A proline in a surface loop marks this site on thymidylate synthase from Cyanophyceae, with helices nearby and exposed backbone around it. The binder is a nanobody (VHH), whose binding loops are CDR1, CDR2 and CDR3. All structures and outcomes here are computer predictions, with nothing measured at the bench.

Target sequence, possibly one domain of the enzyme: MPTITALPRLYKPLIKPNQVICGTGQTAVVTGWTVRHTVAKHLQSHEYAAIGQLYSPTRGISALLRNLLANPQVRFLVLINATKEDRNAGAITCLQDFFEKGFEPGKTDTGRPCWLIRSEAPGYIDHEIAPEALQHLRQSLQIQLTPSISEAMAAVRHFAERDPL

Starting nanobody: QVQLQESGGGLVQSGGSLRLSCAASRNSFIMLSMGWYRQAPGNQRELVASIFSNGNIKYVDSVKGRFTISRDIAENTVYLQMNSLNPEDTAVYYCKGLFFNGDGFYVYWGKGTQVTVSS

Numbering runs sequentially along each chain and follows no antibody scheme. Substitutions are always in the binder, and each design is compared with the working design, the best one so far.

## Positions 52, 56 and 105

How does the starting nanobody respond to F52→A/N56→S/F105→M? In CDR2, F52 rests against target Q139 and S140, and N56 hydrogen-bonds to the S140 backbone. In CDR3, F105 covers target A130 and A133.

The combination is computed to be unfavorable, and the model cannot place the binder reliably. Losing two aromatic rings and shortening a hydrogen-bonding side chain may remove too much, but no single substitution can be blamed.

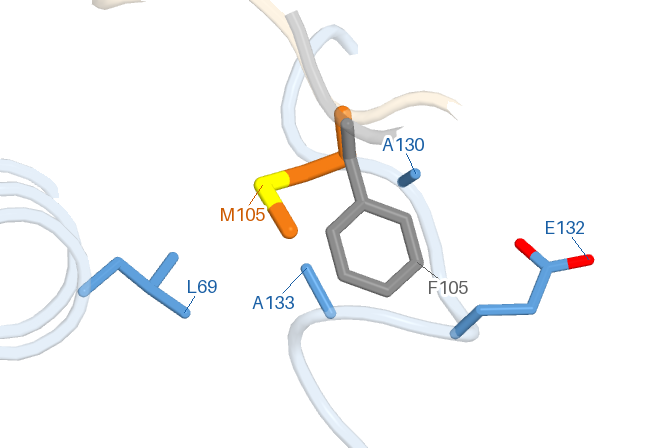
F105→M near target L69, A130, E132 and A133, with the old side chain gray, the new one orange and target residues blue. Throughout, dashed lines are the polar contacts of just the one model drawn; the text counts only contacts that most of the models share.

## Aspartate at 58

What does K58→D do in CDR2, where the lysine lies against target Q139?

The calculation disfavors it, and the binding position becomes uncertain. Aspartate is shorter and opposite in charge, so either reach or charge could matter.

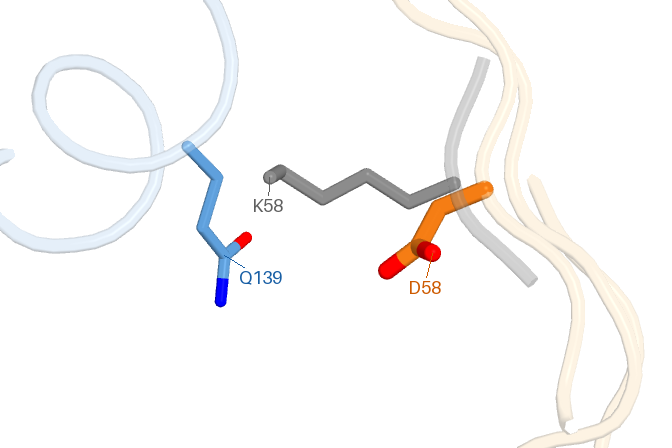
K58→D beside target Q139.

## Tyrosine at 58

Can K58→Y, a large uncharged ring, take over the lysine's contact with target Q139?

This design is expected to be a weaker binder, again without a dependable placement. Both replacements give up a flexible, positive side chain, which may be what suits this position. K58 stays.

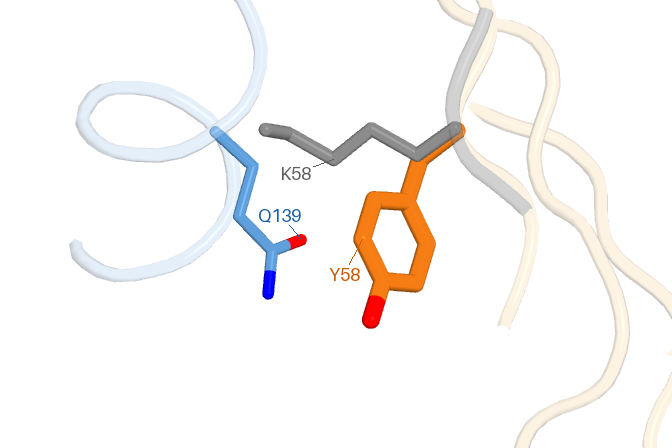
K58→Y next to target Q139.

## Valine at 105

What follows from F105→V, which exchanges the ring over target A130 and A133 for a small, branched group?

The modelled interface improves greatly, and this becomes the working design. Valine keeps only the A133 contact. In CDR2, a hydrogen bond from S53 to the backbone of target P72 gives way to one between the backbones of N54 and P72. A smaller hydrophobic side chain may let the whole nanobody settle more comfortably.

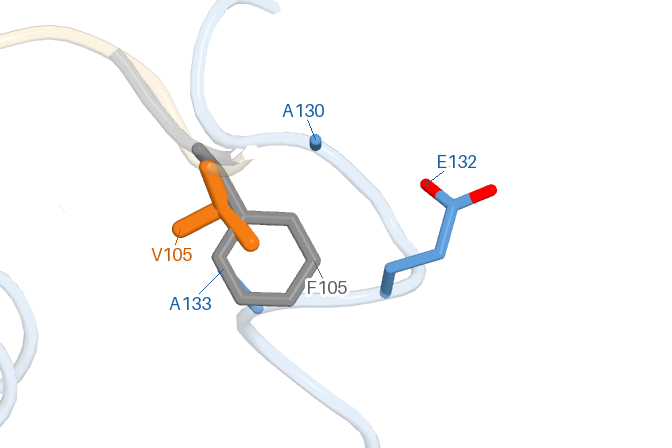
F105→V with target A130, E132 and A133.

## Positions 53 and 54

Does CDR2 accommodate S53→A/N54→S? S53 leans on target P72. Besides its backbone bond to P72, N54 touches target Q73, V74 and R75 and hydrogen-bonds to the backbones of V74 and S140.

The pair is strongly disfavored by the calculation. A53 still meets P72, while S54 retains only the P72 bond and the R75 contact. Serine is probably too short to bridge V74 and S140 as asparagine does, although the two substitutions are not separated here.

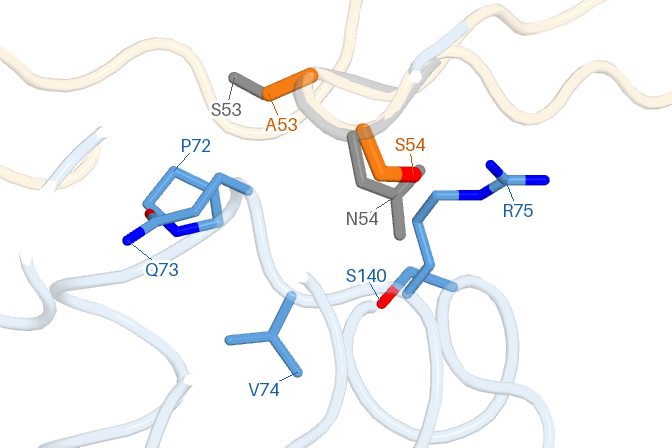
S53→A/N54→S among target P72, Q73, V74, R75 and S140.

## Positions 53, 56 and 98

What is the effect of S53→F/N56→W/L98→Q? S53 touches target P72, N56 bonds to the target's S140 backbone, and L98 in CDR3 sits against target H136.

The result is computed to be highly unfavorable, with no trustworthy binding position. Two large rings could crowd CDR2, and glutamine makes a hydrophobic contact polar. Any of these might be responsible.

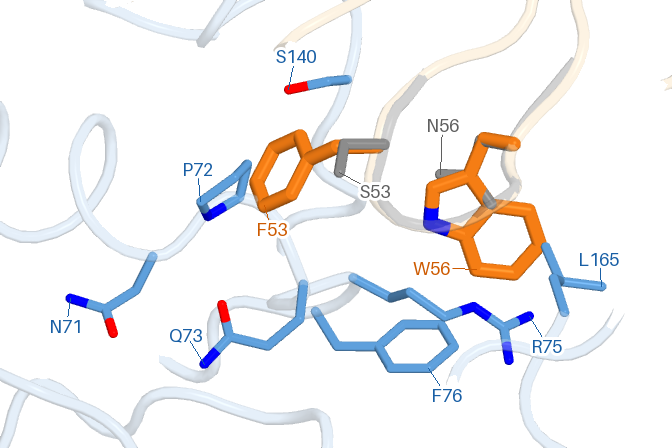
S53→F/N56→W, laid onto the earlier design's pose, near target P72, Q73, R75 and S140.

## Positions 32 and 105

How does L32→V/V105→G fare? L32 in CDR1 reaches target L69, P72 and H136, while V105 meets target A133.

The modelled interface deteriorates sharply. V32 no longer reaches P72, and G105 merely grazes target E128 and A130. CDR3 gains contacts with target R66 and E132, but CDR2 loses the F52 contact with Q139 and the N54 bond to V74. Trimming both side chains seems to shift the binder at CDR2's expense.

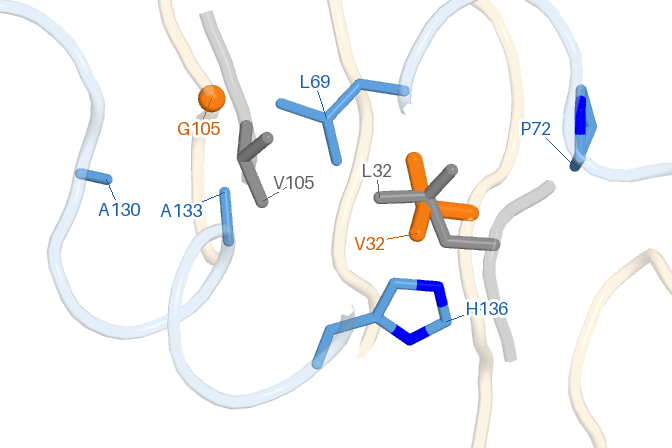
L32→V/V105→G with target L69, P72, A130, A133 and H136.

## Positions 32 and 100

What happens with L32→S/F100→Y? L32 lies among target L69, P72 and H136, and F100 in CDR3 covers target L14, L69 and A70.

This design is expected to be a much weaker binder, and the model finds no convincing arrangement. Each substitution brings a hydroxyl to a largely nonpolar surface, where it may give up water without gaining a partner.

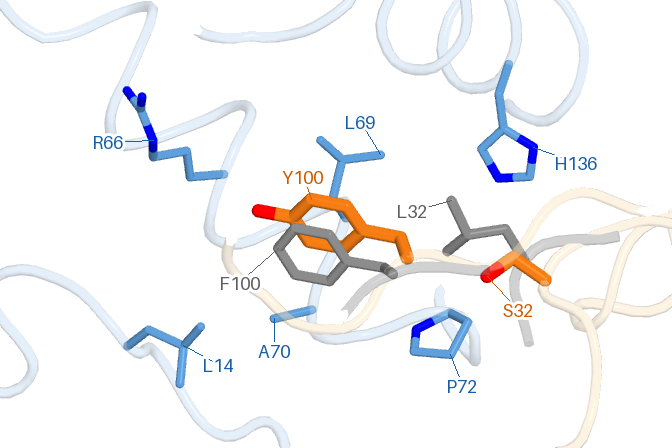
L32→S/F100→Y near target L14, L69, A70, P72 and H136.

## Positions 30 and 100

How does the site receive the charges of I30→R/F100→E? I30 in CDR1 contacts target A70 and P72, next to the L14, L69 and A70 patch under F100.

The calculation disfavors the pair heavily and leaves the binder's position unresolved. Burying charge against nonpolar residues is costly, a likely explanation even with target R66 nearby as a possible partner for glutamate.

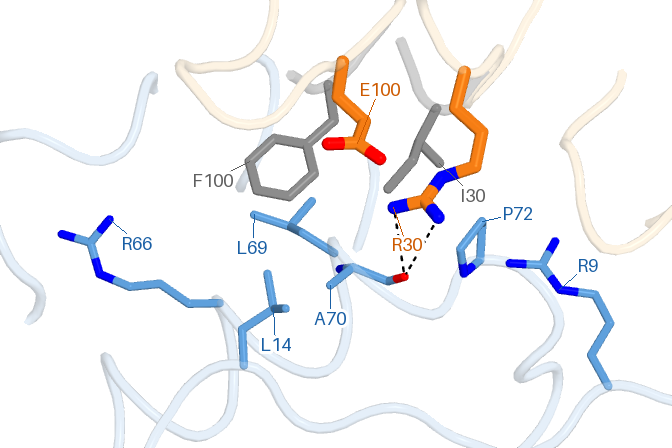
I30→R/F100→E around target L14, R66, L69, A70 and P72.

## Tyrosine at 100

What does F100→Y do alone, adding just a hydroxyl to the ring on target L14, L69 and A70?

It is computed to be unfavorable. Tyrosine holds L69 and A70 but loses L14, and a new contact between binder I73 and target T5 does not compensate. The hydroxyl may fit poorly by the leucine. The setback is smaller than with L32→S included, suggesting that L32 matters too.

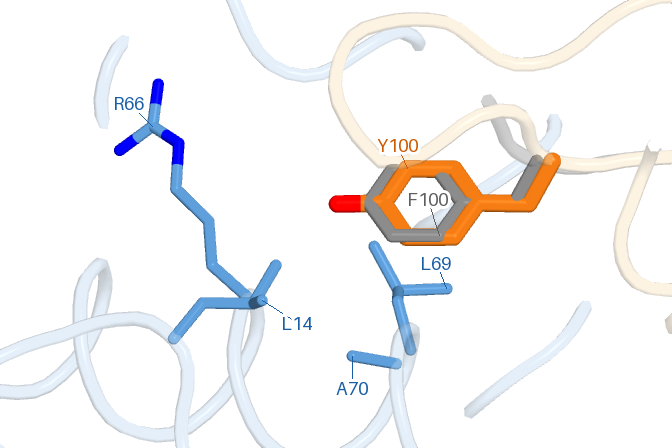
F100→Y with target L14, R66, L69 and A70.

## Positions 31 and 53

Where does M31→L/S53→A lead? M31 in CDR1 only brushes target P72, while S53 rests against it.

The modelled interface improves, and both substitutions enter the working design. The contacts are essentially unchanged and do not explain the gain, though alanine's methyl group may suit the proline ring. Since A53 is acceptable here, N54→S looks the likelier cause of the earlier loss with S53→A/N54→S.

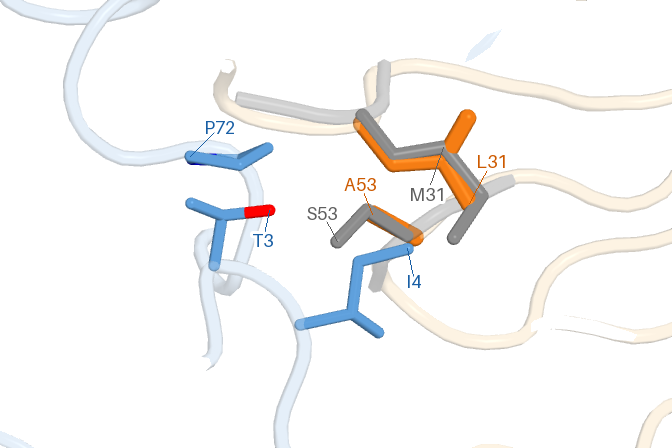
M31→L/S53→A near target T3, I4 and P72.

## Leucine at 102

What comes of G102→L in CDR3, where the glycine makes faint contact with target L14?

The calculation disfavors it. Leucine finds no lasting contact with the target, so the added hydrophobic surface buys nothing. Glycine may also allow a bend in the loop that leucine resists.

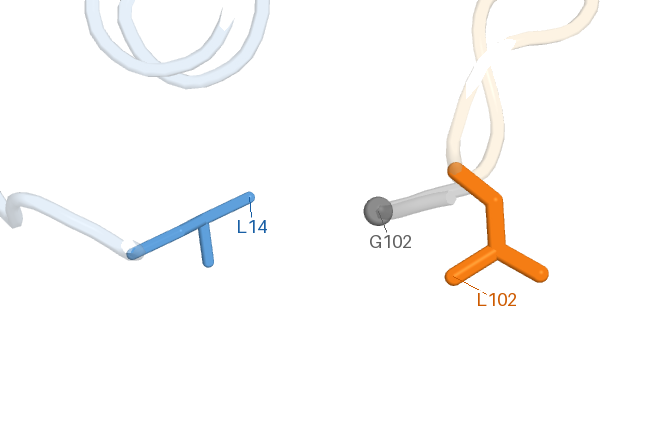
G102→L near target L14.

## Positions 54 and 100

How does N54→R/F100→P affect the complex? N54 hydrogen-bonds to the target backbone at P72, V74 and S140, and F100 covers target L14, L69 and A70.

A much weaker binder is expected, and no reliable placement emerges. Arginine may be too long for the space asparagine occupies, while proline removes the aromatic ring and constrains CDR3. Their separate effects are unknown.

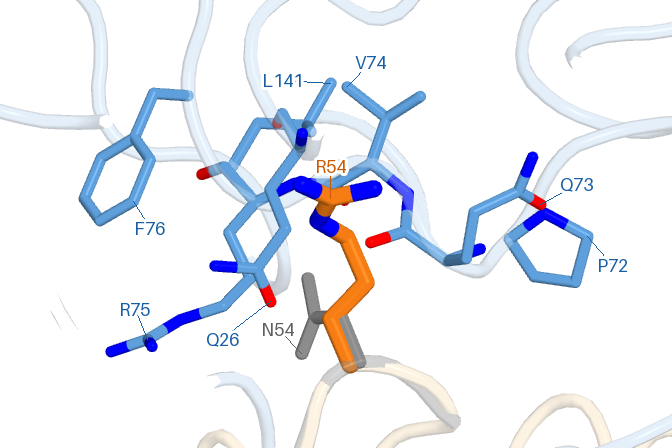
N54→R, laid onto the earlier design's pose, among target P72, Q73, V74, R75 and L141.

## Positions 56, 57 and 104

What does N56→R/I57→L/G104→K bring? N56 bonds to the backbone of target S140, whereas I57 in CDR2 and G104 in CDR3 have no persistent target contact.

The set is computed to be favorable, and all three are carried forward. R56 lies along S140 and hydrogen-bonds to the backbone of target L141, while L57 and K104 stay clear. Arginine's reach is a plausible reason, but indirect effects of the other two cannot be excluded.

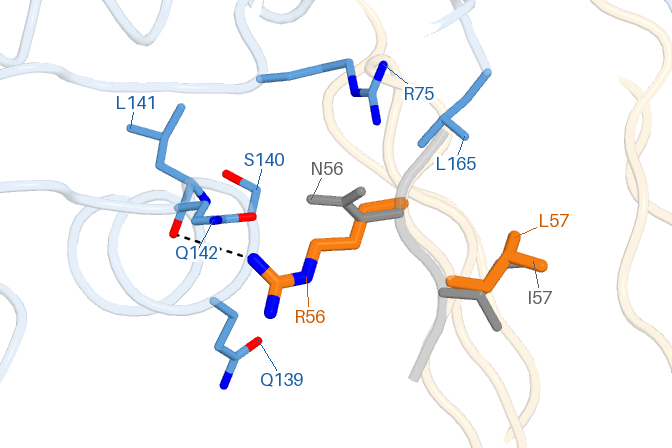
N56→R/I57→L with target R75, Q139, S140, L141 and Q142.

## Positions 31 and 52

What is the result of L31→Y/F52→Q? L31 skims target P72, and F52 spreads over target H136, Q139 and S140.

The modelled interface deteriorates. Y31 remains marginal. Q52 hydrogen-bonds to H136 and keeps S140, but the Q139 contact disappears, as does the bond from R56 to L141. A new polar bond may be a poor trade for a broad ring against this helix, though Y31 could also contribute.

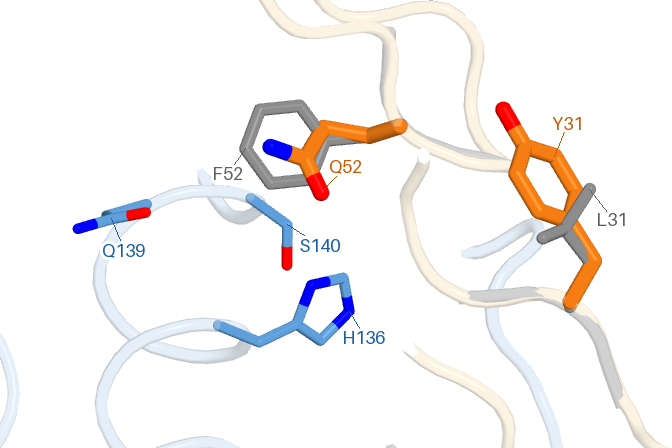
L31→Y/F52→Q with target H136, Q139 and S140.

## Proline at 30

Can I30→P fill the isoleucine's place against target A70 and P72?

The substitution is disfavored by the calculation. P30 keeps neither contact consistently. Proline is also nonpolar, but its side chain folds back onto the backbone, so it probably lacks the reach and may reshape CDR1.

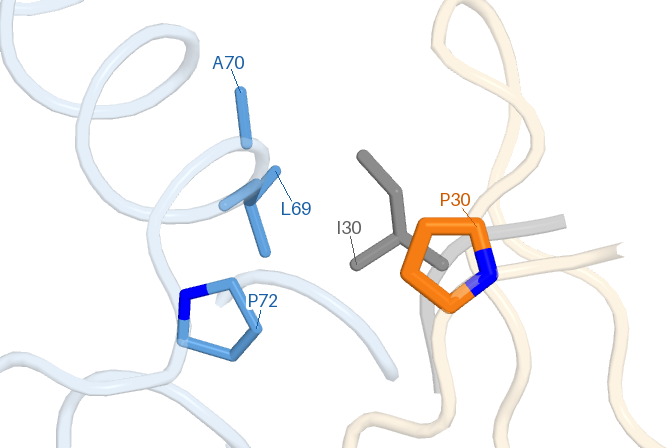
I30→P near target L69, A70 and P72.

## Positions 52 and 100

How does F52→S/F100→W play out? F52 covers target H136, Q139 and S140, and F100 covers target L14, L69 and A70.

This design is expected to be a weaker binder. W100 preserves the phenylalanine's contacts, but S52 hardly reaches H136 and S140, and binder V105 loses a contact with target L69. The missing ring at 52 is the likelier cause, although tryptophan is never tested alone.

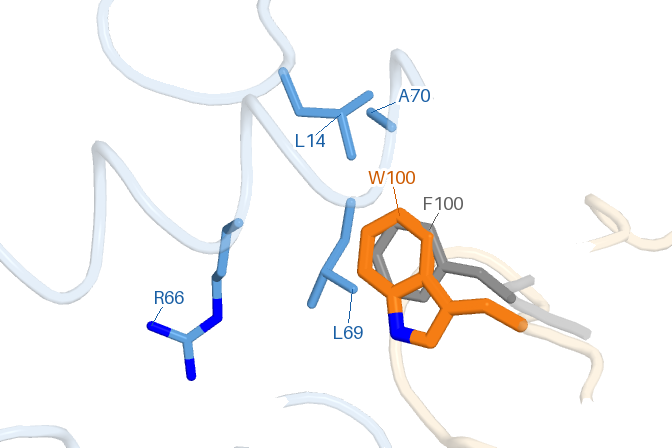
F100→W with target L14, R66, L69 and A70.

## What the target wants

The best design overall carries M31→L/S53→A/N56→R/I57→L/G104→K/F105→V. It has a confidently modelled interface and is predicted to bind far better than the starting nanobody.

Final nanobody: QVQLQESGGGLVQSGGSLRLSCAASRNSFILLSMGWYRQAPGNQRELVASIFANGRLKYVDSVKGRFTISRDIAENTVYLQMNSLNPEDTAVYYCKGLFFNGDKVYVYWGKGTQVTVSS

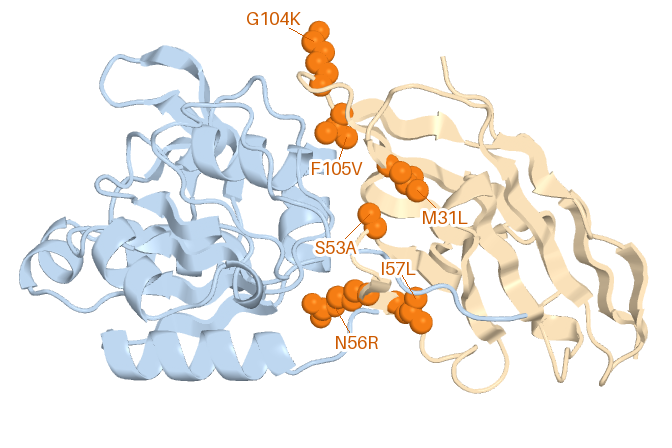
The final complex, target pale blue and binder pale orange, with side chains that differ from the start as orange spheres.

The predictions favor hydrophobic side chains over the target's L14, L69, A70 and P72. Binder I30, L32 and F100 supply most of that cover, with a small A53 against the proline. Along the target's helical stretch from E132 to S140, they favor the ring of F52 and the compact V105, accompanied by L98 on H136 and V107 on E132. Valine in place of phenylalanine at 105 is the clearest gain from a single substitution.

The favored polar contacts go to the target's backbone. Binder N54 links P72, V74 and S140, and the long R56 reaches L141. Lysine at 58 and glycine at 102 are preferred to the alternatives tried, although neither is a main contact in the final model.

The calculations argue against charges or hydroxyls on the nonpolar patch, shorter side chains at 30 and 32, loss of the ring at 52, and replacement of N54. Much of that evidence comes from combined substitutions, so it is firmest where a change stands alone, as with proline at 30 and tyrosine at 100.